# Shaping a minibinder against the chaperone Skp

The target is a putative Skp (OmpH) from Betaproteobacteria, a member of a family of chaperones for outer membrane proteins. The sequence used here may be just one domain.

The site is a long helical surface that mixes hydrophobic and polar side chains, and a 68-residue minibinder lays two helices and a short tail along it. All structures and outcomes are computed rather than measured, with each effect judged by comparing predicted interfaces.

Target sequence: MKLMTRLTRYTLSASLCTAALLSCVPALAQTAPAKPSANAAASSGKIGFINTERILKDSALAKAAQQKLEAEFSKRDKELQDMAAKIKALNQKLEKDGPVMSDSDRINTQQQLVEMNREFQRKQREFGEDLNAKRNAALAIVLDKANKVVKEIAEKDNYDIIFQDAVYVNPRIDITDKVLKALDASGK

Starting binder: SRRRELAELAGGLFRLFQEAYERLVRRARDDDDDDDDLRRRARAFERALDAQQAFRKFFMAYYLDFFD

Backbone model:
């Protein structure tokens, strides 16, 4: 689920009209006869932008999640390598010594290979399934926490909408660094 | 997304490796003990096993990268 999908709901129809309504009237404006367009403009118009790829690349939370996955799956990859090496060695013994093995020894070796490969294939399937599931869960956690930080910033700083996808963004409205700092401070 | 599609493809490939191996074992059990057949089956199995190691390493490297 993308971070901006929740925040985009706030102002779908207002963003086009907001460009026409950018004039601000301070809350302390006099009670002189209201100019019709000035009050409408003062009620909206603060726009932000976040680069979600930077959130996933640069946040301490994302880096920690990636490191944790790497540690687990590097260990599991090594275990699968070791299992495969044992299967390969036994298979090479069968290839080399099979013609001179007794029928009993050859059959027992073949059965051992079947069982070893069955276990290896089971663990390899689990490896793929678990990596996919745990990566998706980790991303969801990072994005969920980022969404909360973005919402807090939007409420505190009075943003009407925060975009995550644009052809062009003026750096003035890009709050990615602010979100990263807040996300890293809250990740403890 | 592209990552979800790749994950589904990888799962499919692992299942295909398992099915291919099970077929190989059934053929070996049913075949007579021709030495050349035994050697051919052993080499084919070894190549499939090596391919599985290579694919798993590619899959892991691709999935550990949260971006790209």
């Amino acid at each position: 689920m993308k971070l901006m999908t929740r925040l985009t709901r706030y102002t779908l129809s207002a963003s086009l009209c907001t460009a026409a309504l950018l004039s601000c009237v301070p809350a302390l404006a006099q009670t002189a006869p209201a100019k019709p367009s000035a009050n409408a403009a003062a009620s909206s118009g603060k726009i932000g932008f976040i680069n979600t790829e930077r959130i996933l690349k640069d946040s301490a939370l994302a880096k920690a999640a990636q490191q944790k996955l790497e540690a687990e799956f590097s260990k599991r990859d090594k275990e699968l390598q070791d299992m495969a090496a044992k299967i390969k060695a036994l298979n090479q013994k069968l290839e080399k010594d099979g013609p001179v093995m007794s029928d009993s020894d050859r059959i027992n070796t073949q059965q051992q290979l079947v069982e070893m490969n069955r276990e290896f294939q089971r663990k390899q399937r689990e490896f793929g399934e678990d990596l996919n599931a745990k990566r998706n869960a980790a991303l969801a956690i990072v994005l969920d926490k980022a969404n909360k930080v973005v919402k807090e910033i939007a409420e505190k700083d009075n943003y009407d909408i925060i975009f995550q996808d644009a052809v062009y963004v003026n750096p003035r409205i890009d709050i990615t660094d602010k979100v990263l700092k807040a996300l890293d401070a809250s990740g403890k | 997304s592209r990552r979800r599609e790749l994950a589904e493809l990888a799962g499919g490939l692992f299942r295909l490796f398992q099915e291919a191996y099970e077929r190989l074992v059934r053929r070996a059990r049913d075949d007579d003990d021709d030495d050349d057949d035994l050697r051919r089956r052993a080499r084919a199995f070894e190549r499939a096993l090596d391919a599985q190691q290579a694919f798993r390493k590619f899959f892991m490297a691709y999935y550990l990268d949260f971006f790209d």

Changes are always made to the binder, and the residues they touch belong to the target.

## Round 1: A42S, R43S, F45N, Y63W

Binder A42 and R43 meet target E95, the arginine through a salt bridge. F45 rests on target I87, N91 and N117, and Y63 on L131, N132 and R135.

Predicted binding is weaker. The serines and asparagine hardly reach the target, and W63 misses N132. Losing both packing and a salt bridge probably explains it, though no single change can be blamed.

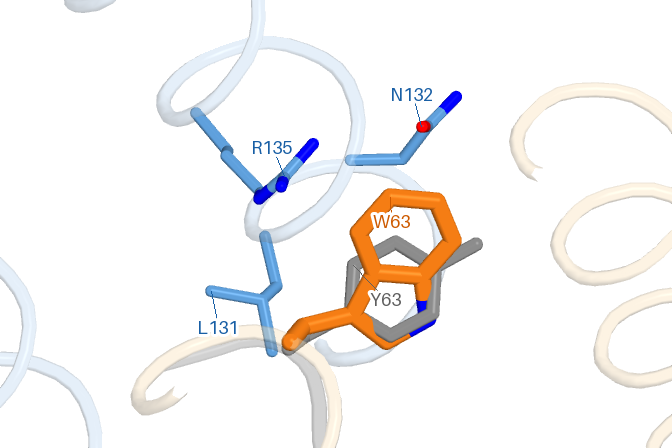
Y63W beside target L131, N132 and R135, with the old side chain gray, the new one orange and target residues blue. Each close-up shows one of several predicted models, with close polar atoms joined by dashes; the discussion ignores those that don't recur across predictions.

## Round 2: F45Y, R56L, M60K, D65G

In the starting design, F45 lies against target I87, R56 pairs with D77 and hydrogen-bonds to Q124, M60 sits among F73, D77, F127 and L131, and D65 grazes Q66 and R135.

Computed binding goes down sharply, and the binder shifts. Y45 gains a hydrogen bond to target N117, but L56 cannot make arginine's polar contacts. K60 pairs with target D77 while abandoning F73 and L131. A charge in that largely hydrophobic patch is one plausible cost.

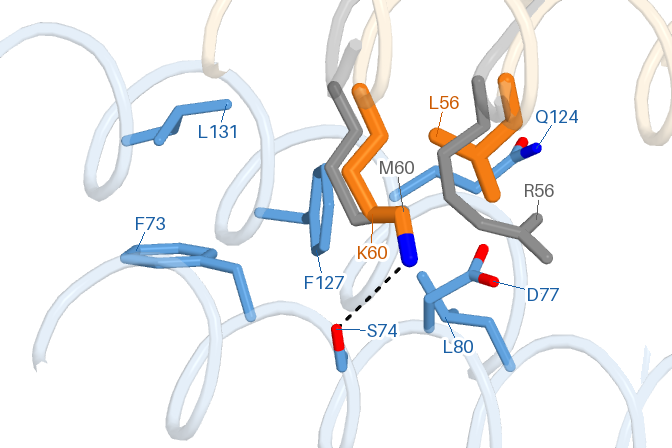
R56L and M60K with target F73, D77, Q124, F127 and L131.

## Round 3: F45S

This time binder F45, which covers target I87, N91 and N117, changes alone.

The modelled interface deteriorates. Serine hydrogen-bonds to target N91 but gives up the ring's packing, and neighbouring binder residues lose their hold on target K88. A small polar group appears to be a poor exchange for bulk here.

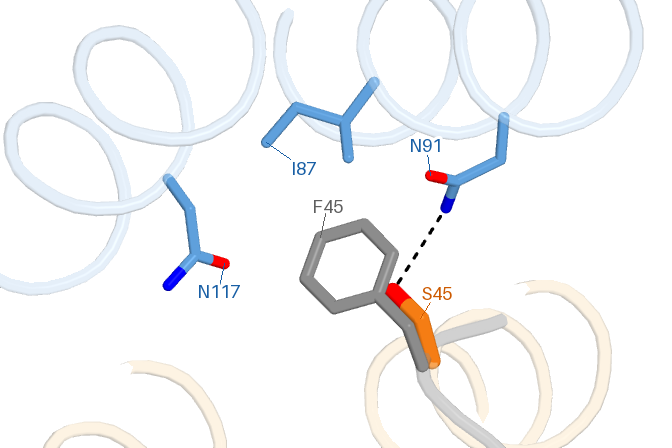
F45S with target I87, N91 and N117.

## Round 4: R29L, E46G, Q53E, Y63Q

Binder R29 has no stable partner, while E46 pairs with target K88 but sits near the like-charged E95. Q53 touches target A84, and Y63 lies over L131, N132 and R135.

Predicted binding is stronger, making this the best design so far. In a shifted pose, L29 finds target L113 and V114, Q63 hydrogen-bonds to N132 and R135, and binder E53 stays on A84. G46 sacrifices a salt bridge but may relieve repulsion. Any of these could contribute.

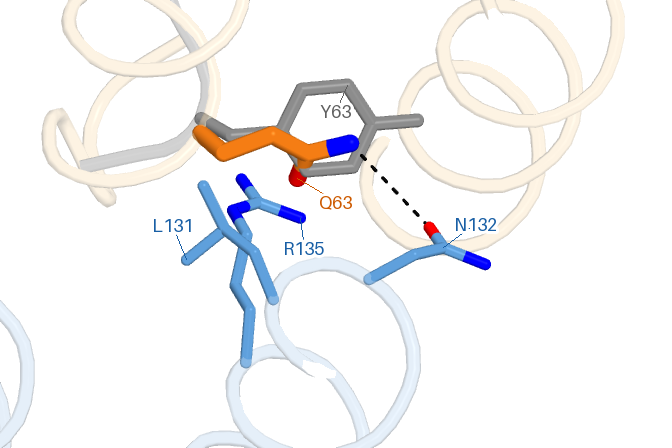
Y63Q with target L131, N132 and R135.

## Round 5: G11L

Binder G11, in the first helix, only brushes target N132.

The modelled interface improves, and the change is kept. Leucine reaches target G128, E129 and N132, and binder R15 gains a salt bridge to E129. Because target G128 has no side chain, it likely leaves a hollow that leucine can fill. Replacing glycine may also steady the helix.

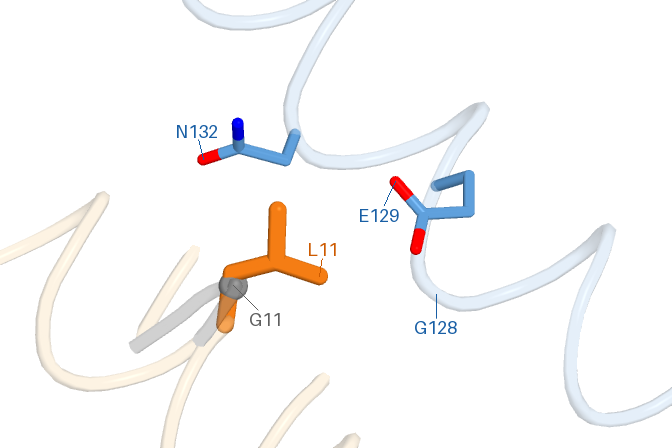
G11L with target G128, E129 and N132.

## Round 6: L64H

At the end of the second helix, binder L64 leans on target L69 and E70.

Computed binding goes down. Histidine keeps target E70 but loses L69, and binder M60 slips off target L131. The spot seems to prefer a hydrophobic side chain to a polar ring.

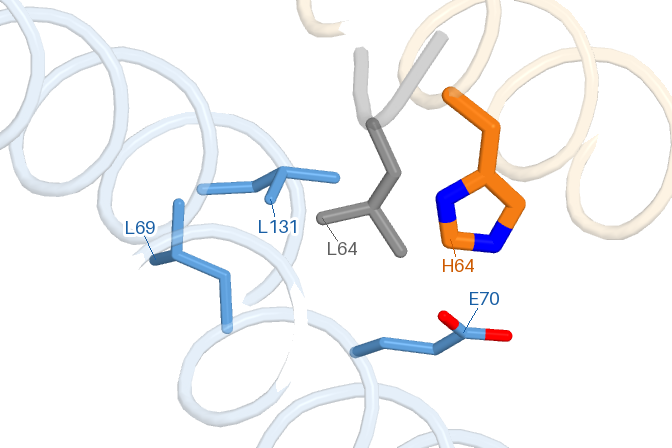
L64H with target L69, E70 and L131.

## Round 7: D35P

Binder D35, near the start of the second helix, skims target P99.

Predicted binding is essentially unchanged, so aspartate stays. Proline makes no lasting contact, and there was probably little to lose at this edge.

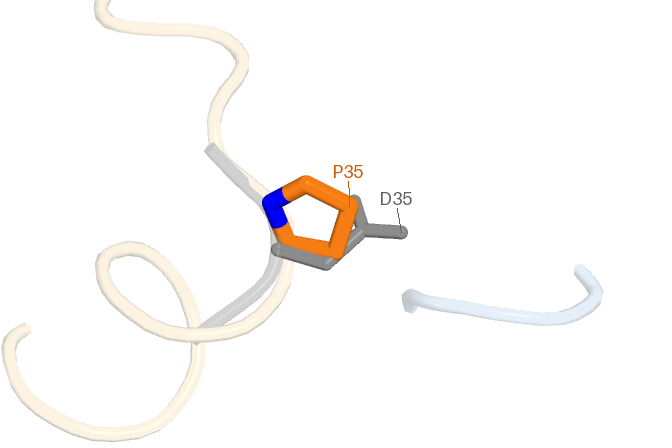
D35P, with the old binder laid onto the new pose and no target residue close enough to draw.

## Round 8: L29I, D50N, F59W, M60L

Binder L29 touches target L113 and V114, and D50 pairs with K88. F59 covers target G128 and L131, beside M60 on F73, D77, F127 and L131.

The result is weaker predicted binding. I29 loses target L113, and N50 offers K88 only a hydrogen bond. W59 finds new contacts, including the backbone of target G128, but both it and L60 leave L131, and L60 also leaves F73. Shape may matter as much as hydrophobicity, although the changes cannot be separated.

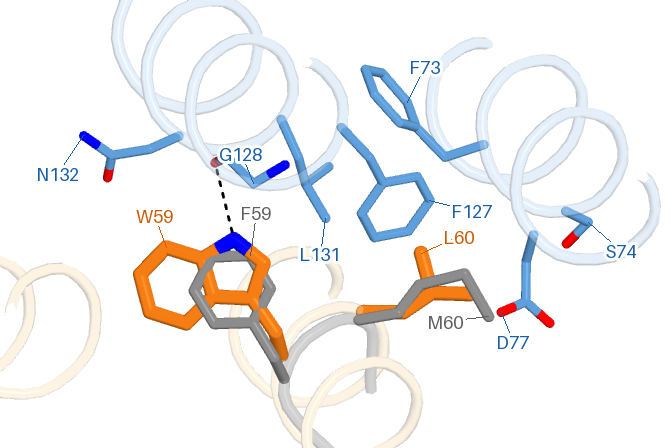
M60L and F59W with target F73, F127, G128, L131 and N132.

## Round 9: F67L

In the binder's tail, F67 lies against target A62, A65 and Q66.

Computed binding holds level, and the change is not kept. Leucine settles on target E53 and K57 instead, suggesting that the tail has alternative resting places of similar value.

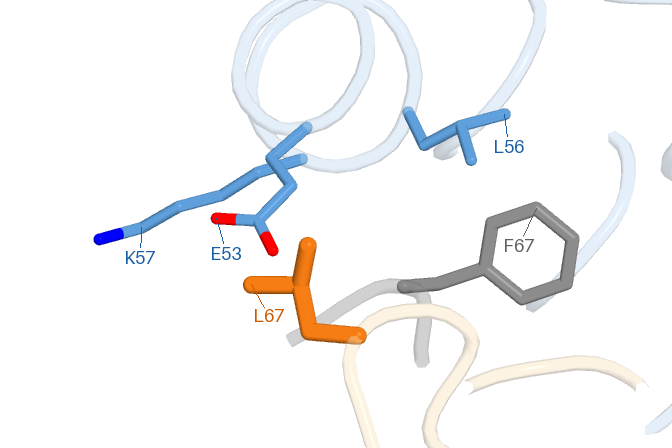
F67L with target E53, L56 and K57, the old binder laid onto the new pose.

## Round 10: E22S, A42L, Q52L, F67A

Binder E22 touches target Q121 and pairs with R125. A42 meets target N91 and E95, Q52 rests on Q124, and F67 on A62, A65 and Q66.

Computed binding goes up, and this becomes the best design so far. L42 adds packing against target N91 and L94, and L52 against F120. S22 hydrogen-bonds to target Q121, while A67 moves to target K57. The leucines' hydrophobic contacts are an attractive explanation, but neither is tested alone.

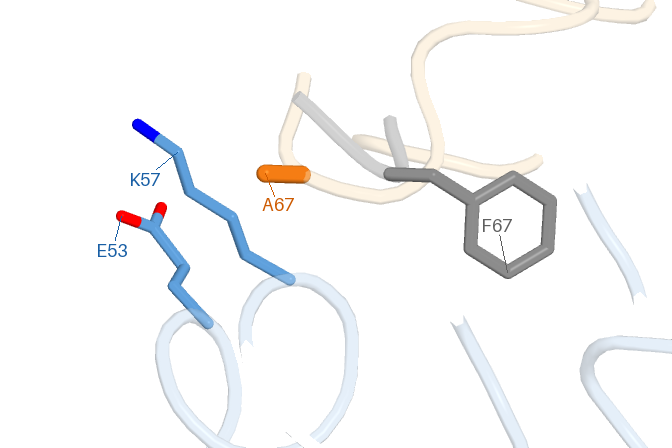
F67A with target E53 and K57, the old binder laid onto the new pose.

## Round 11: Q18S, R43Q, D65T, A67S

Binder Q18 contacts target Q124, R43 forms a salt bridge with E95, D65 grazes R135, and A67 touches target K57.

The modelled interface is about as good as before, and none of these is carried forward. S18 largely withdraws, Q43 hydrogen-bonds to target E95, T65 makes a backbone hydrogen bond with R135, and S67 adds target E53. Small gains and losses may cancel.

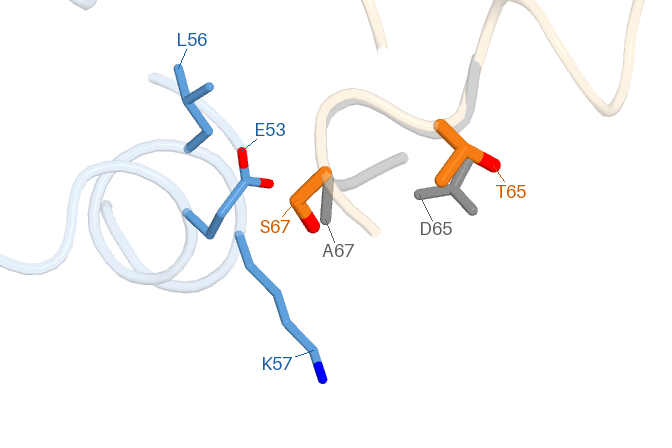
A67S and D65T with target E53, L56 and K57.

## Round 12: D50Y, E53R, F66R, D68T

Binder D50 pairs with target K88, binder E53 touches A84, and D68 brushes R135. F66 nestles among target L56, A62, A65, Q66, L69, R135 and L139.

Predicted binding is far weaker. The binder can no longer be placed reliably, so there are no new contacts to interpret. Arginine in the mostly hydrophobic pocket is one suspect, and removing acidic groups near target K88 is another.

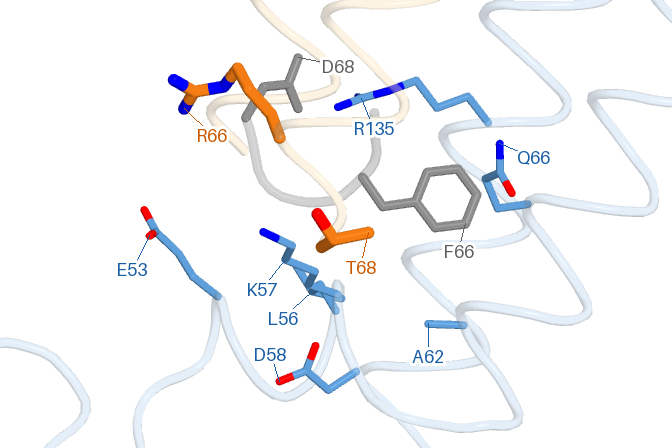
F66R and D68T laid onto the earlier design's pose, with target L56, A62, Q66 and R135.

## Round 13: G46N

Binder G46 makes only glancing contact with target N91.

With asparagine, the modelled interface deteriorates. The new side chain hardly engages target K88 or N91, and the contacts do not explain the decline.

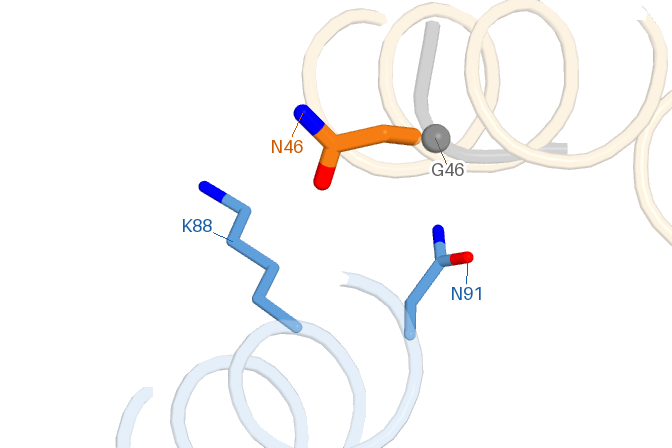
G46N with target K88 and N91.

## Round 14: D50E

Binder D50 holds a salt bridge to target K88.

Lengthening it makes no real difference to predicted binding, and D50 is retained. Glutamate forms the same bridge, so the pairing apparently tolerates either length.

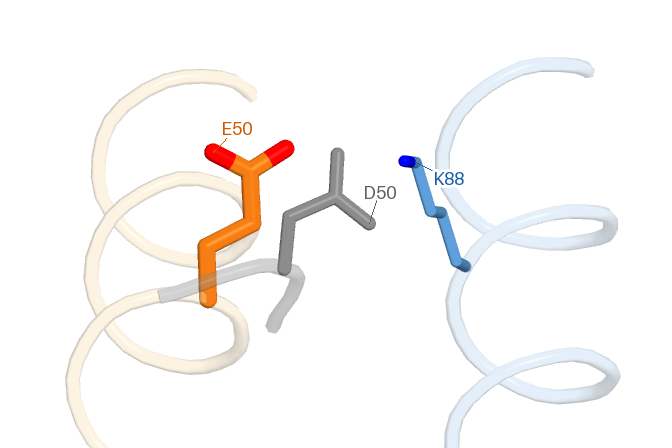
D50E with target K88.

## Round 15: F66L

Binder F66 occupies the pocket that includes target L56, Q66, L69 and L139.

Computed binding stays about level, and phenylalanine remains. Leucine touches only target Q66 and L139, but binder A67 picks up target L56, and L64 gains a backbone hydrogen bond to Q66. A smaller hydrophobic residue seems adequate when its neighbours adjust.

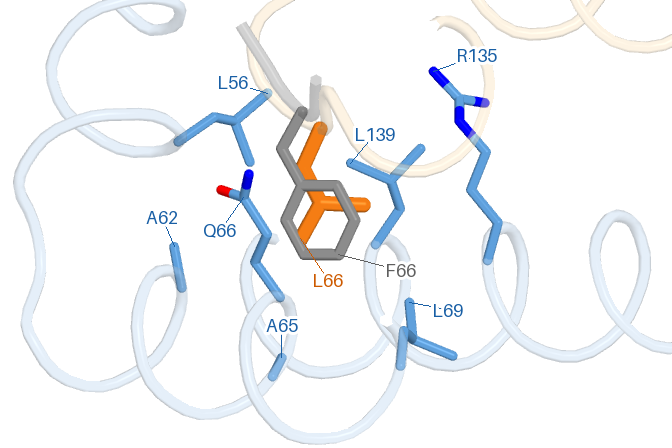
F66L with target L56, Q66, L69 and L139.

## Round 16: S1N

Binder S1, at the amino terminus, has no persistent partner.

Predicted binding scarcely moves, and serine stays. Asparagine also makes no stable contact, presumably because the position lies outside the interface.

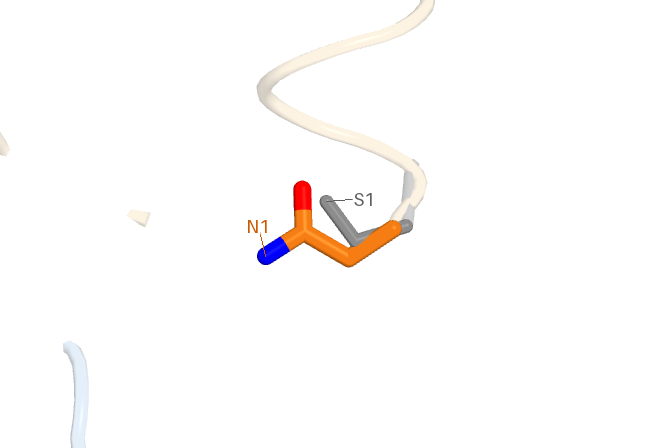
S1N, with no target residue close enough to draw.

## The best design overall

The design from round 10 is the best, with far stronger predicted binding than the start and a confidently modelled interface. It carries R29L, E46G, Q53E and Y63Q from round 4, G11L from round 5, and E22S, A42L, Q52L and F67A from round 10.

Final binder: SRRRELAELALGLFRLFQEAYSRLVRRALDDDDDDDDLRRRLRAFGRALDALEAFRKFFMAYQLDFAD

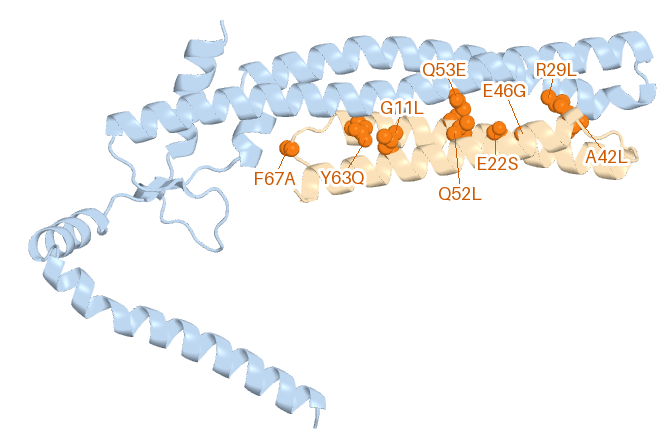
The final complex, with the target pale blue, the binder pale orange and side chains that differ from the start as orange spheres.

## What this target wants

The predictions favor hydrophobic contact along the whole site. Single changes support binder L11 over target G128, F45 against I87 and N91, and L64 against L69. Grouped changes suggest, less firmly, binder L29 on target L113 and V114, L42 on L94, L52 on F120, and F59 and M60 around F127 and L131. Binder position 66 accepts phenylalanine or leucine.

Polar partners flank this strip in the model: binder R15 with target E129, R43 with E95, either acid at 50 with K88, R56 with D77, and Q63 with N132. Binder positions 1, 35 and 67 tolerate the substitutions tried.

The predictions argue against small polar residues at binder position 45, histidine at 64 and asparagine in place of G46. Positive charges at binder positions 60 and 66 also look risky, since each accompanies a large computed loss, though always alongside other changes.